The target was a transferase from Bacteroidales.

Target sequence: MNKSAGILEIEAGITVVHNGFERIFSSVPIHFGKGVSLANGAYIYCTGEGDDIYIGDDNTIGGELILFPGTRIGNHCSFGTGTIIVAGGFRIGNGCVLSHGCTITQDVPENSLVVGRRGLIFSK

Starting binder: MSSPQSLEEVRKELEEELDKLLEEMEKKVKKVKSEEEKIELMKEYFEKVLAIVKKIPKKYRRPLYLTIALYWVRFIAMIR

A model of the two together, with the target as the first chain:
Amino acid sequence: MNKSAGILEIEAGITVVHNGFERIFSSVPIHFGKGVSLANGAYIYCTGEGDDIYIGDDNTIGGELILFPGTRIGNHCSFGTGTIIVAGGFRIGNGCVLSHGCTITQDVPENSLVVGRRGLIFSK
Amino acid sequence: MSSPQSLEEVRKELEEELDKLLEEMEKKVKKVKSEEEKIELMKEYFEKVLAIVKKIPKKYRRPLYLTIALYWVRFIAMIR
Repeated sequence: MNKSAGILEIEAGITVVHNGFERIFSSVPIHFGKGVSLANGAYIYCTGEGDDIYIGDDNTIGGELILFPGTRIGNHCSFGTGTIIVAGGFRIGNGCVLSHGCTITQDVPENSLVVGRRGLIFSK
Repeated sequence: MSSPQSLEEVRKELEEELDKLLEEMEKKVKKVKSEEEKIELMKEYFEKVLAIVKKIPKKYRRPLYLTIALYWVRFIAMIR
């Protein structure tokens, strides 16, 4: 890992495949929108086979994000620090705030607040 | 393996293989000093975990995602 101090920003939509981008380790292509940022020491991991992953515009990822094939993340989401698990190919709507260390085991409606280790969802 | 396996049998075998990888990595991480070495170790074990996951029958992959994710929490903790 290079110096852990830097924020990594993805300025334009890109597709990252199989360790093709520092701090992103994925067995399937991840299609990024614009303005996605990975905070200091943040990583994205995906192991598995299946459909591509899509992460929309202006998402902020504050810690480790563990994903699986088929995941769809909308725009303007904030992922907290610690390790956040999206335990399947779920859809996370636009404008969601996912708190530190939560585990997601279902689709998350837009503008939701997700809190706690069990990933309790509070729709706005 | 030619015999049909249940989800729980596949889970047990997966956990045994991942436990061996954790033990192996634990020994190597004691010798790692720099952040660059930590990155390379992470890359090595990402590939090893991926190889194990690819052996899981397709019908059991989704039911085992959470198990795999919880092992990743342990791999990540080892590097930090």

All structures and outcomes described here were computed, and none was measured in an experiment.

The first variant combined F46M, E47A, A69L and R80Q, and it underperformed the starting design in silico. The binder's Phe46 had rested against target Phe25, Ser26 and Thr47, and its Ala69 against target Phe68 and Ile85. Binder Glu47 had hydrogen-bonded to target His18 and Asn19, while binder Arg80 formed a salt bridge with target Glu64. The variant could not be placed reliably, so the fate of these contacts was unknown.

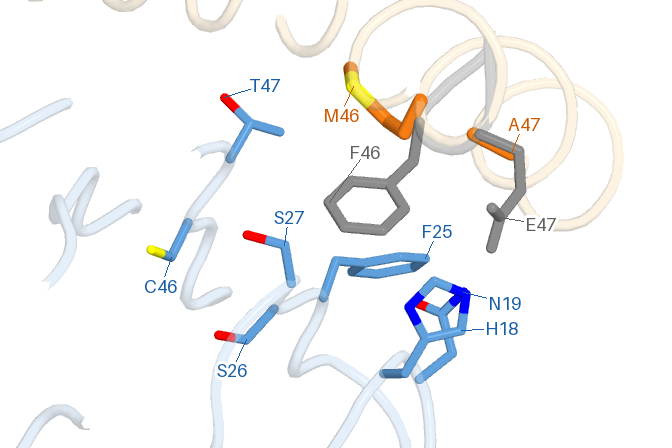
F46M and E47A overlaid on the earlier pose, with old side chains in gray, new ones in orange and target residues, including His18, Asn19 and Phe25, in blue. In every panel, a dashed line is a polar contact in that particular model; only those that persist from model to model count as bonds in the text.

Pairing F46I with A69K also gave a predicted loss. No dependable binding arrangement emerged. Isoleucine removed a flat aromatic face from the binder's second helix, and lysine put a long, charged side chain where the third helix had met hydrophobic target residues. Either could have been responsible.

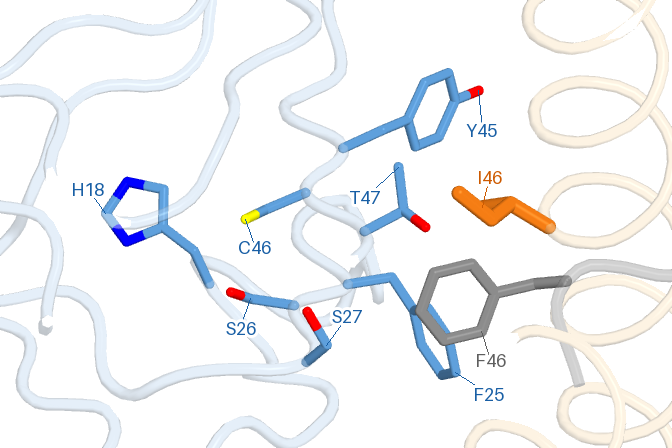
F46I beside target Phe25, Ser26 and Thr47.

With K43E and R80H, the binder was predicted to bind better, and this variant became the incumbent, the design to build on. Binder Glu43 lay against target Phe25 as the lysine had, despite the reversed charge. Binder His80 only grazed target Tyr43 and Glu64, giving up the salt bridge, and the hydrogen bond from binder Glu47 to target His18 also disappeared. The contacts did not explain the gain, but suggested that both polar links were dispensable.

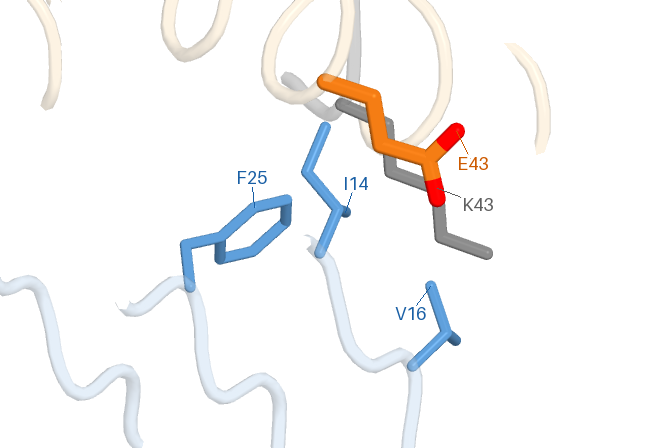
K43E near target Ile14, Val16 and Phe25.

L50V, L66P and I68V together produced a large predicted loss. In the incumbent, Leu50, Leu66 and Ile68 had touched target Ser27, Ala87 and Phe68, respectively, whereas the variant had no trustworthy placement. Proline lacks the backbone hydrogen needed within a helix and may have distorted the third one, while both valines shortened the binder's reach.

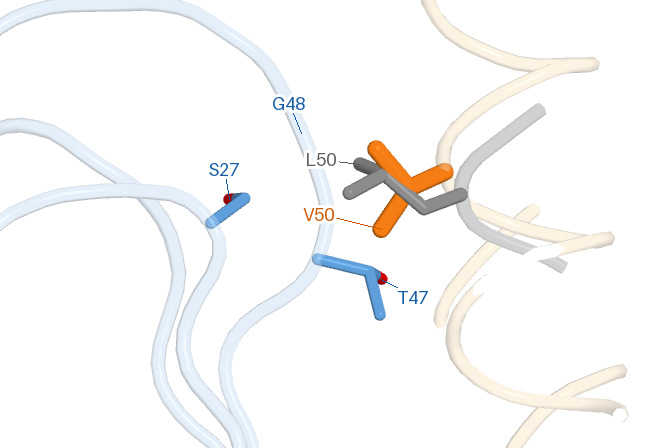
L50V with target Ser27, Thr47 and Gly48.

A variant carrying E47K, L50M and K54A was predicted to bind far worse. Binder Glu47 no longer had a stable partner, but binder Leu50 and Lys54 had contacted target Ser27 and Glu49. Removing a positive charge beside that glutamate was one plausible cost, although the modelled complex was too uncertain to confirm it.

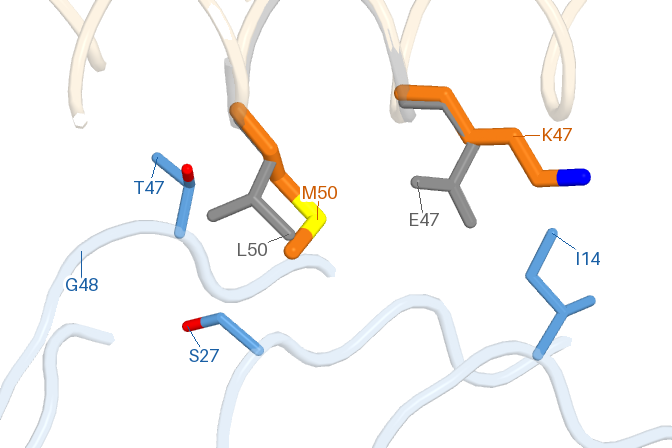
L50M and E47K with target Ile14, Ser27 and Thr47.

The combination of E43M, F46L, L50S and A69L underperformed by a wide margin in silico. All these binder positions had touched the target, and the variant found no convincing fit. Leucine and serine may have covered target Phe25, Ser26 and Ser27 less fully, while leucine at binder position 69 may have crowded target Phe68 and Ile85.

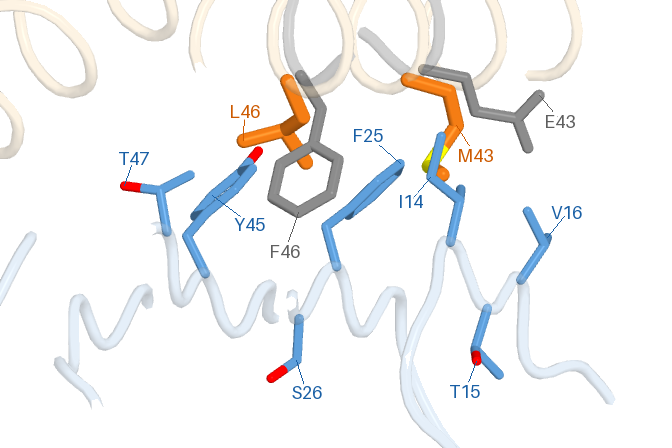
F46L and E43M superimposed on the earlier pose, near target Val16, Phe25 and Thr47.

Next came I68V and I76L, which were predicted to weaken binding greatly. Binder Ile68 had leaned on target Phe68, and binder Ile76 had nestled among target Tyr45, Glu64 and Ile66. The new contacts could not be established. Since both replacements kept the side chains hydrophobic, the result suggested that size or branching mattered at one or both sites.

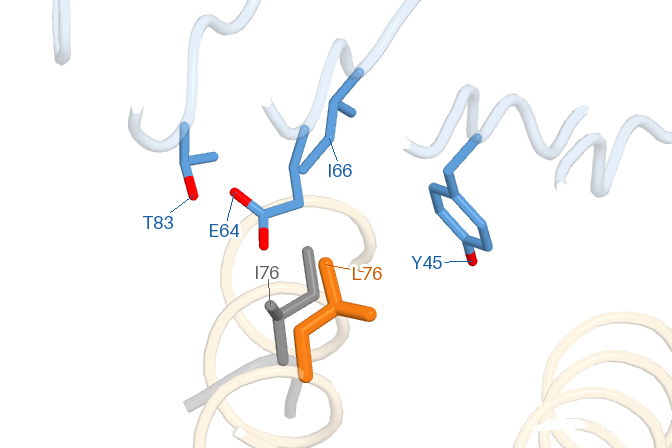
I76L among target Tyr45, Glu64, Ile66 and Thr83.

Introducing M42I, E43F and H80Y led to a steep predicted loss. Binder Met42 and Glu43 had both met target Phe25, with the methionine also reaching target Tyr45. The bulky new rings may have been hard to accommodate, but without a reliable structure or separate tests, no single replacement could be blamed.

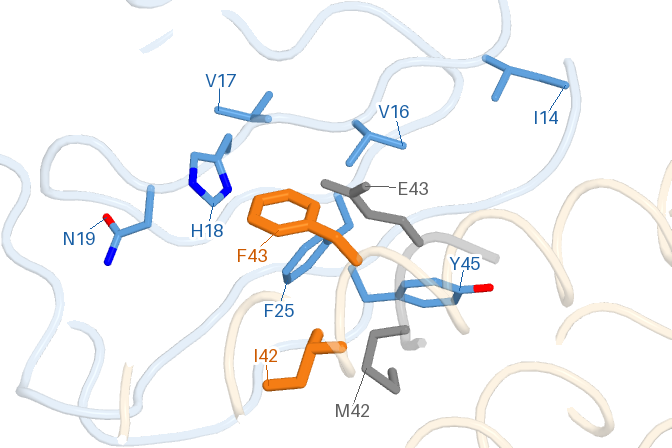
E43F and M42I near target His18, Phe25 and Tyr45.

The variant with K54R and A69G strongly outperformed the incumbent in silico and took its place. Binder Arg54 kept the lysine's contact with target Glu49 and added a salt bridge, a pairing that suits arginine's broad, charged tip. Binder Gly69 only brushed target Ile66, Phe68 and Ile85. Elsewhere, binder Val49 and Leu66 gained contacts with target Thr47 and Thr105, and binder Tyr65 hydrogen-bonded to the backbone of target Glu49. Glycine usually costs a helix some stability, but losing the methyl group may have let this one settle closer. Neither replacement was tested alone.

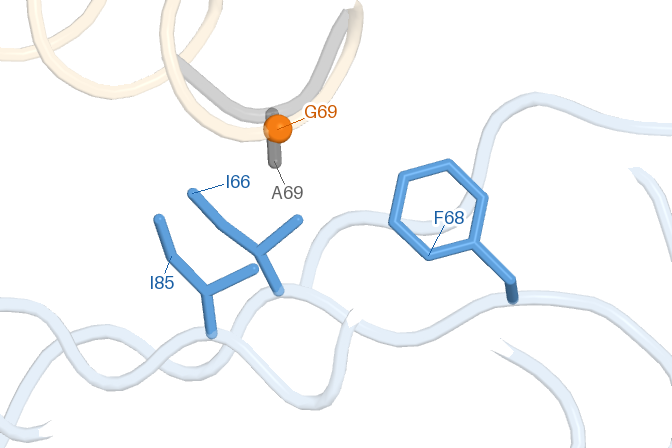
A69G facing target Ile66, Phe68 and Ile85.

R61K and Y65S were predicted to weaken binding sharply. Binder Lys61 formed a salt bridge with target Glu49, which the arginine had scarcely reached, and binder Ser65 hydrogen-bonded to the backbone of target Gly88. However, the serine lost the tyrosine's contact with target Pro69 and its bond to the Glu49 backbone. Losing the ring probably outweighed the new polar links, a reminder that an added salt bridge need not improve a design.

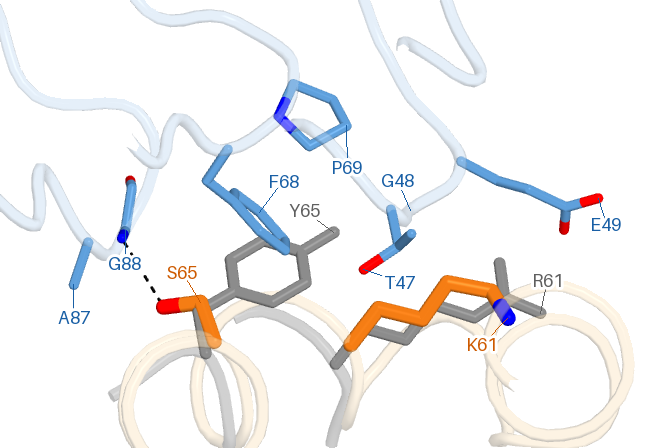
Y65S and R61K with target Glu49, Phe68, Pro69 and Gly88.

When I39L, Y45F, F46H and G69A were applied together, the result was a large predicted loss. Binder Ile39 had touched target Arg23, while binder Tyr45 had no lasting target contact. The variant's position was unresolved. A more polar ring at binder position 46 might have suited target Phe25 poorly, and alanine restored the methyl group that the incumbent had shed.

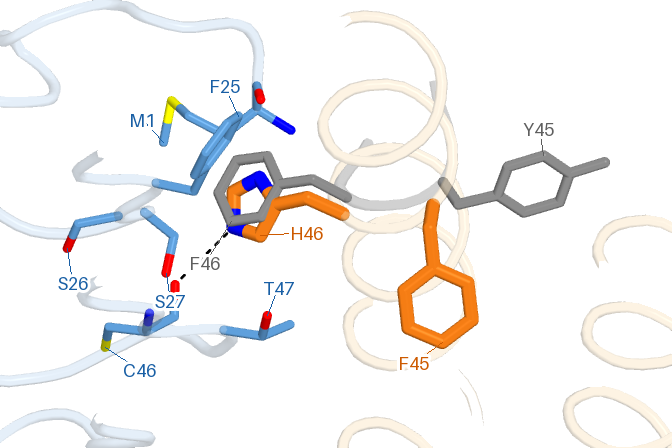
Binder replacements F46H and Y45F near target Phe25, Ser26 and Thr47.

V53F with R62L substantially underperformed in silico. Binder Val53 had lightly touched target Thr47 and Gly48, so there may have been too little room for phenylalanine. Binder Arg62 had no regular partner on the target, and with no credible complex for the variant, the contacts left the cause open.

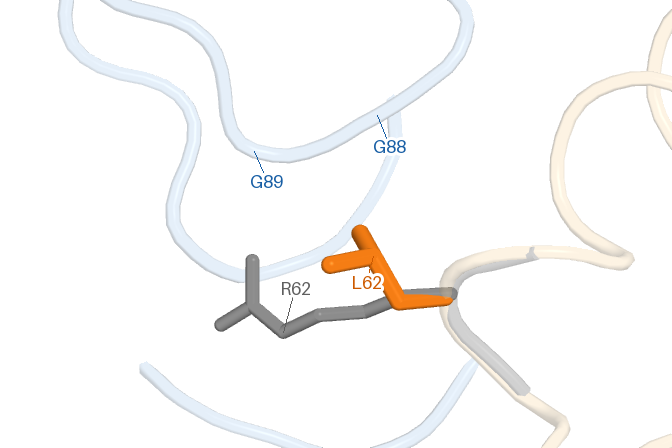
R62L mapped onto the earlier pose, near target Gly88 and Gly89.

A design bearing E35M, F46Y, I76W and H80M was predicted to bind much worse. Its placement was uncertain, but tryptophan could have overfilled the space that binder Ile76 occupied beside target Tyr45, Glu64 and Ile66. Methionine was also a poor substitute for binder His80, which by then hydrogen-bonded to target Tyr45.

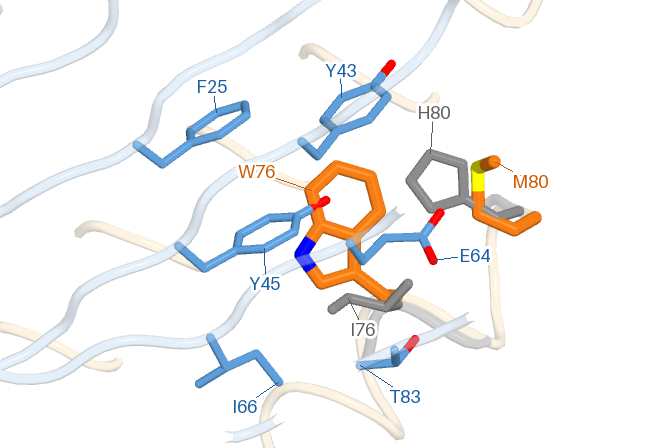
I76W and H80M overlaid on the earlier pose, with target Tyr43, Tyr45 and Glu64.

S2N, P4G, I39L and M42I yielded a predicted gain and were all carried forward. Binder positions 2 and 4, in a loop, had no stable target contact before or after. Binder Leu39 met target Tyr43 instead of Arg23, and binder Ile42 added the same tyrosine to its contacts with target Phe25 and Tyr45. Binder Phe46 also reached target His18 and Ser27, and binder Glu47 regained its hydrogen bond to that histidine. Better hydrophobic coverage of the target's rings may have helped. Both I39L and M42I had appeared in losing variants, showing that a group's outcome need not apply to each member.

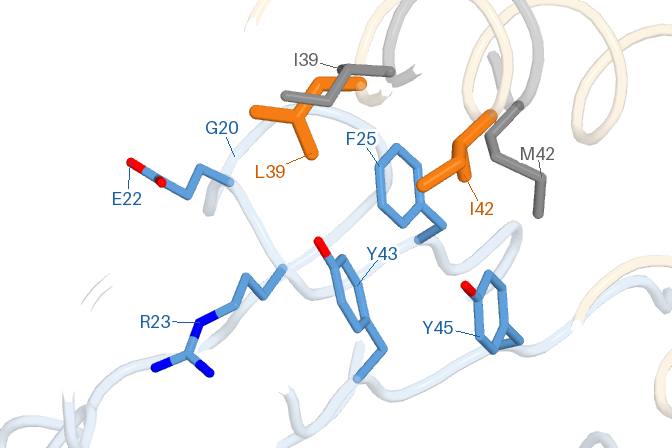
M42I and I39L with target Arg23, Phe25, Tyr43 and Tyr45.

Adding E17M, M25I and E47M was predicted to strengthen binding, giving a new incumbent. Binder positions 17 and 25, in the first helix, made no persistent target contact. Binder Met47 stayed against target His18 without the glutamate's hydrogen bond, suggesting that nonpolar contact sufficed there. Binder Glu35 gained a hydrogen bond to target Tyr43, while binder Leu50 lost touch with target Thr47. These mixed changes did not clearly account for the gain.

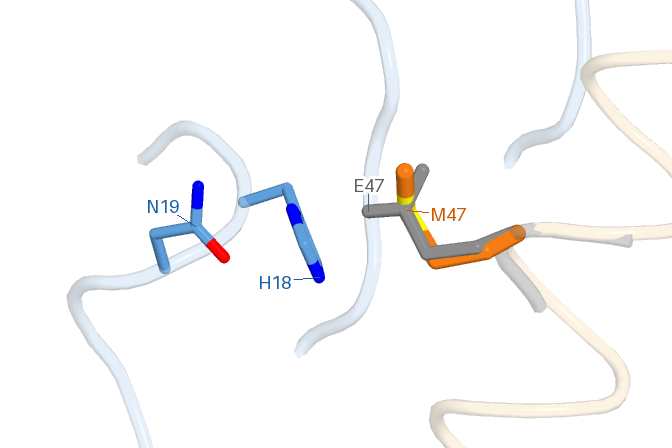
E47M beside target His18 and Asn19.

The replacements E35M, E43S, L66Y and I76Q brought a heavy predicted loss. Methionine could not preserve the hydrogen bond to target Tyr43, tyrosine added bulk by target Ala87, and glutamine put a polar amide where binder Ile76 had met target Tyr45 and Ile66. Any of these might have contributed, as no reliable arrangement was found.

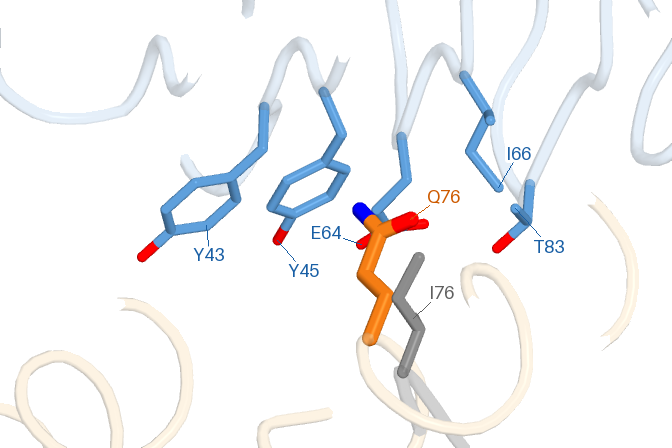
I76Q superimposed on the earlier pose, near target Tyr45, Glu64 and Ile66.

The best design overall therefore carried S2N, P4G, E17M, M25I, I39L, M42I, K43E, E47M, K54R, A69G and R80H. It was predicted to bind far better than the starting design, and its interface was modelled with confidence.

Final binder: MNSGQSLEEVRKELEEMLDKLLEEIEKKVKKVKSEEEKLELIEEYFMKVLAIVRKIPKKYRRPLYLTIGLYWVRFIAMIH

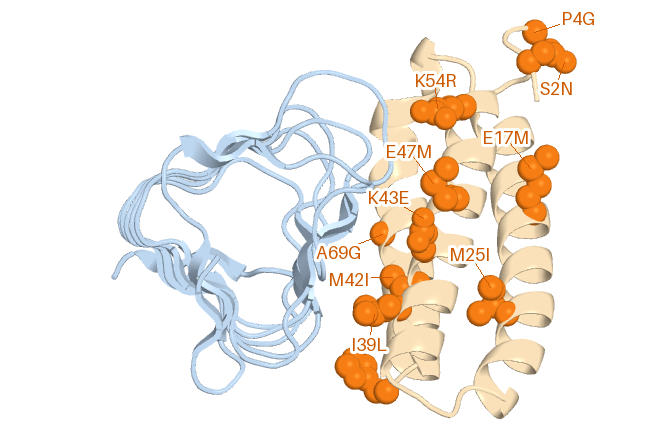
The whole final complex, with the target in pale blue, the binder in pale orange and side chains that differ from the start as orange spheres.

On the binder's second helix, the predictions favored aliphatic Leu39 and Ile42 against target Tyr43, aromatic Phe46 across target His18, Phe25 and Thr47, and Leu50 beside target Ser27. Polar links flanked this patch, from binder Glu35 to target Tyr43 and from binder Arg54 to target Glu49. On the third helix, they favored the ring and hydroxyl of Tyr65 by target Phe68, Pro69 and Glu49, Ile68 on target Phe68, minimal bulk at position 69, and branched, hydrophobic Ile76 against target Tyr45 and Ile66. Binder Trp72 lay against target Tyr45 and hydrogen-bonded to target Thr47, though it was never varied.

The predictions disfavored variants that replaced binder Phe46, Leu50, Tyr65, Leu66, Ile68 or Ile76, or that enlarged position 69. Because every variant changed several residues, these preferences were inferred from combinations. Together they pointed to closely fitted hydrophobic and aromatic side chains, with polar links added where they left that fit intact.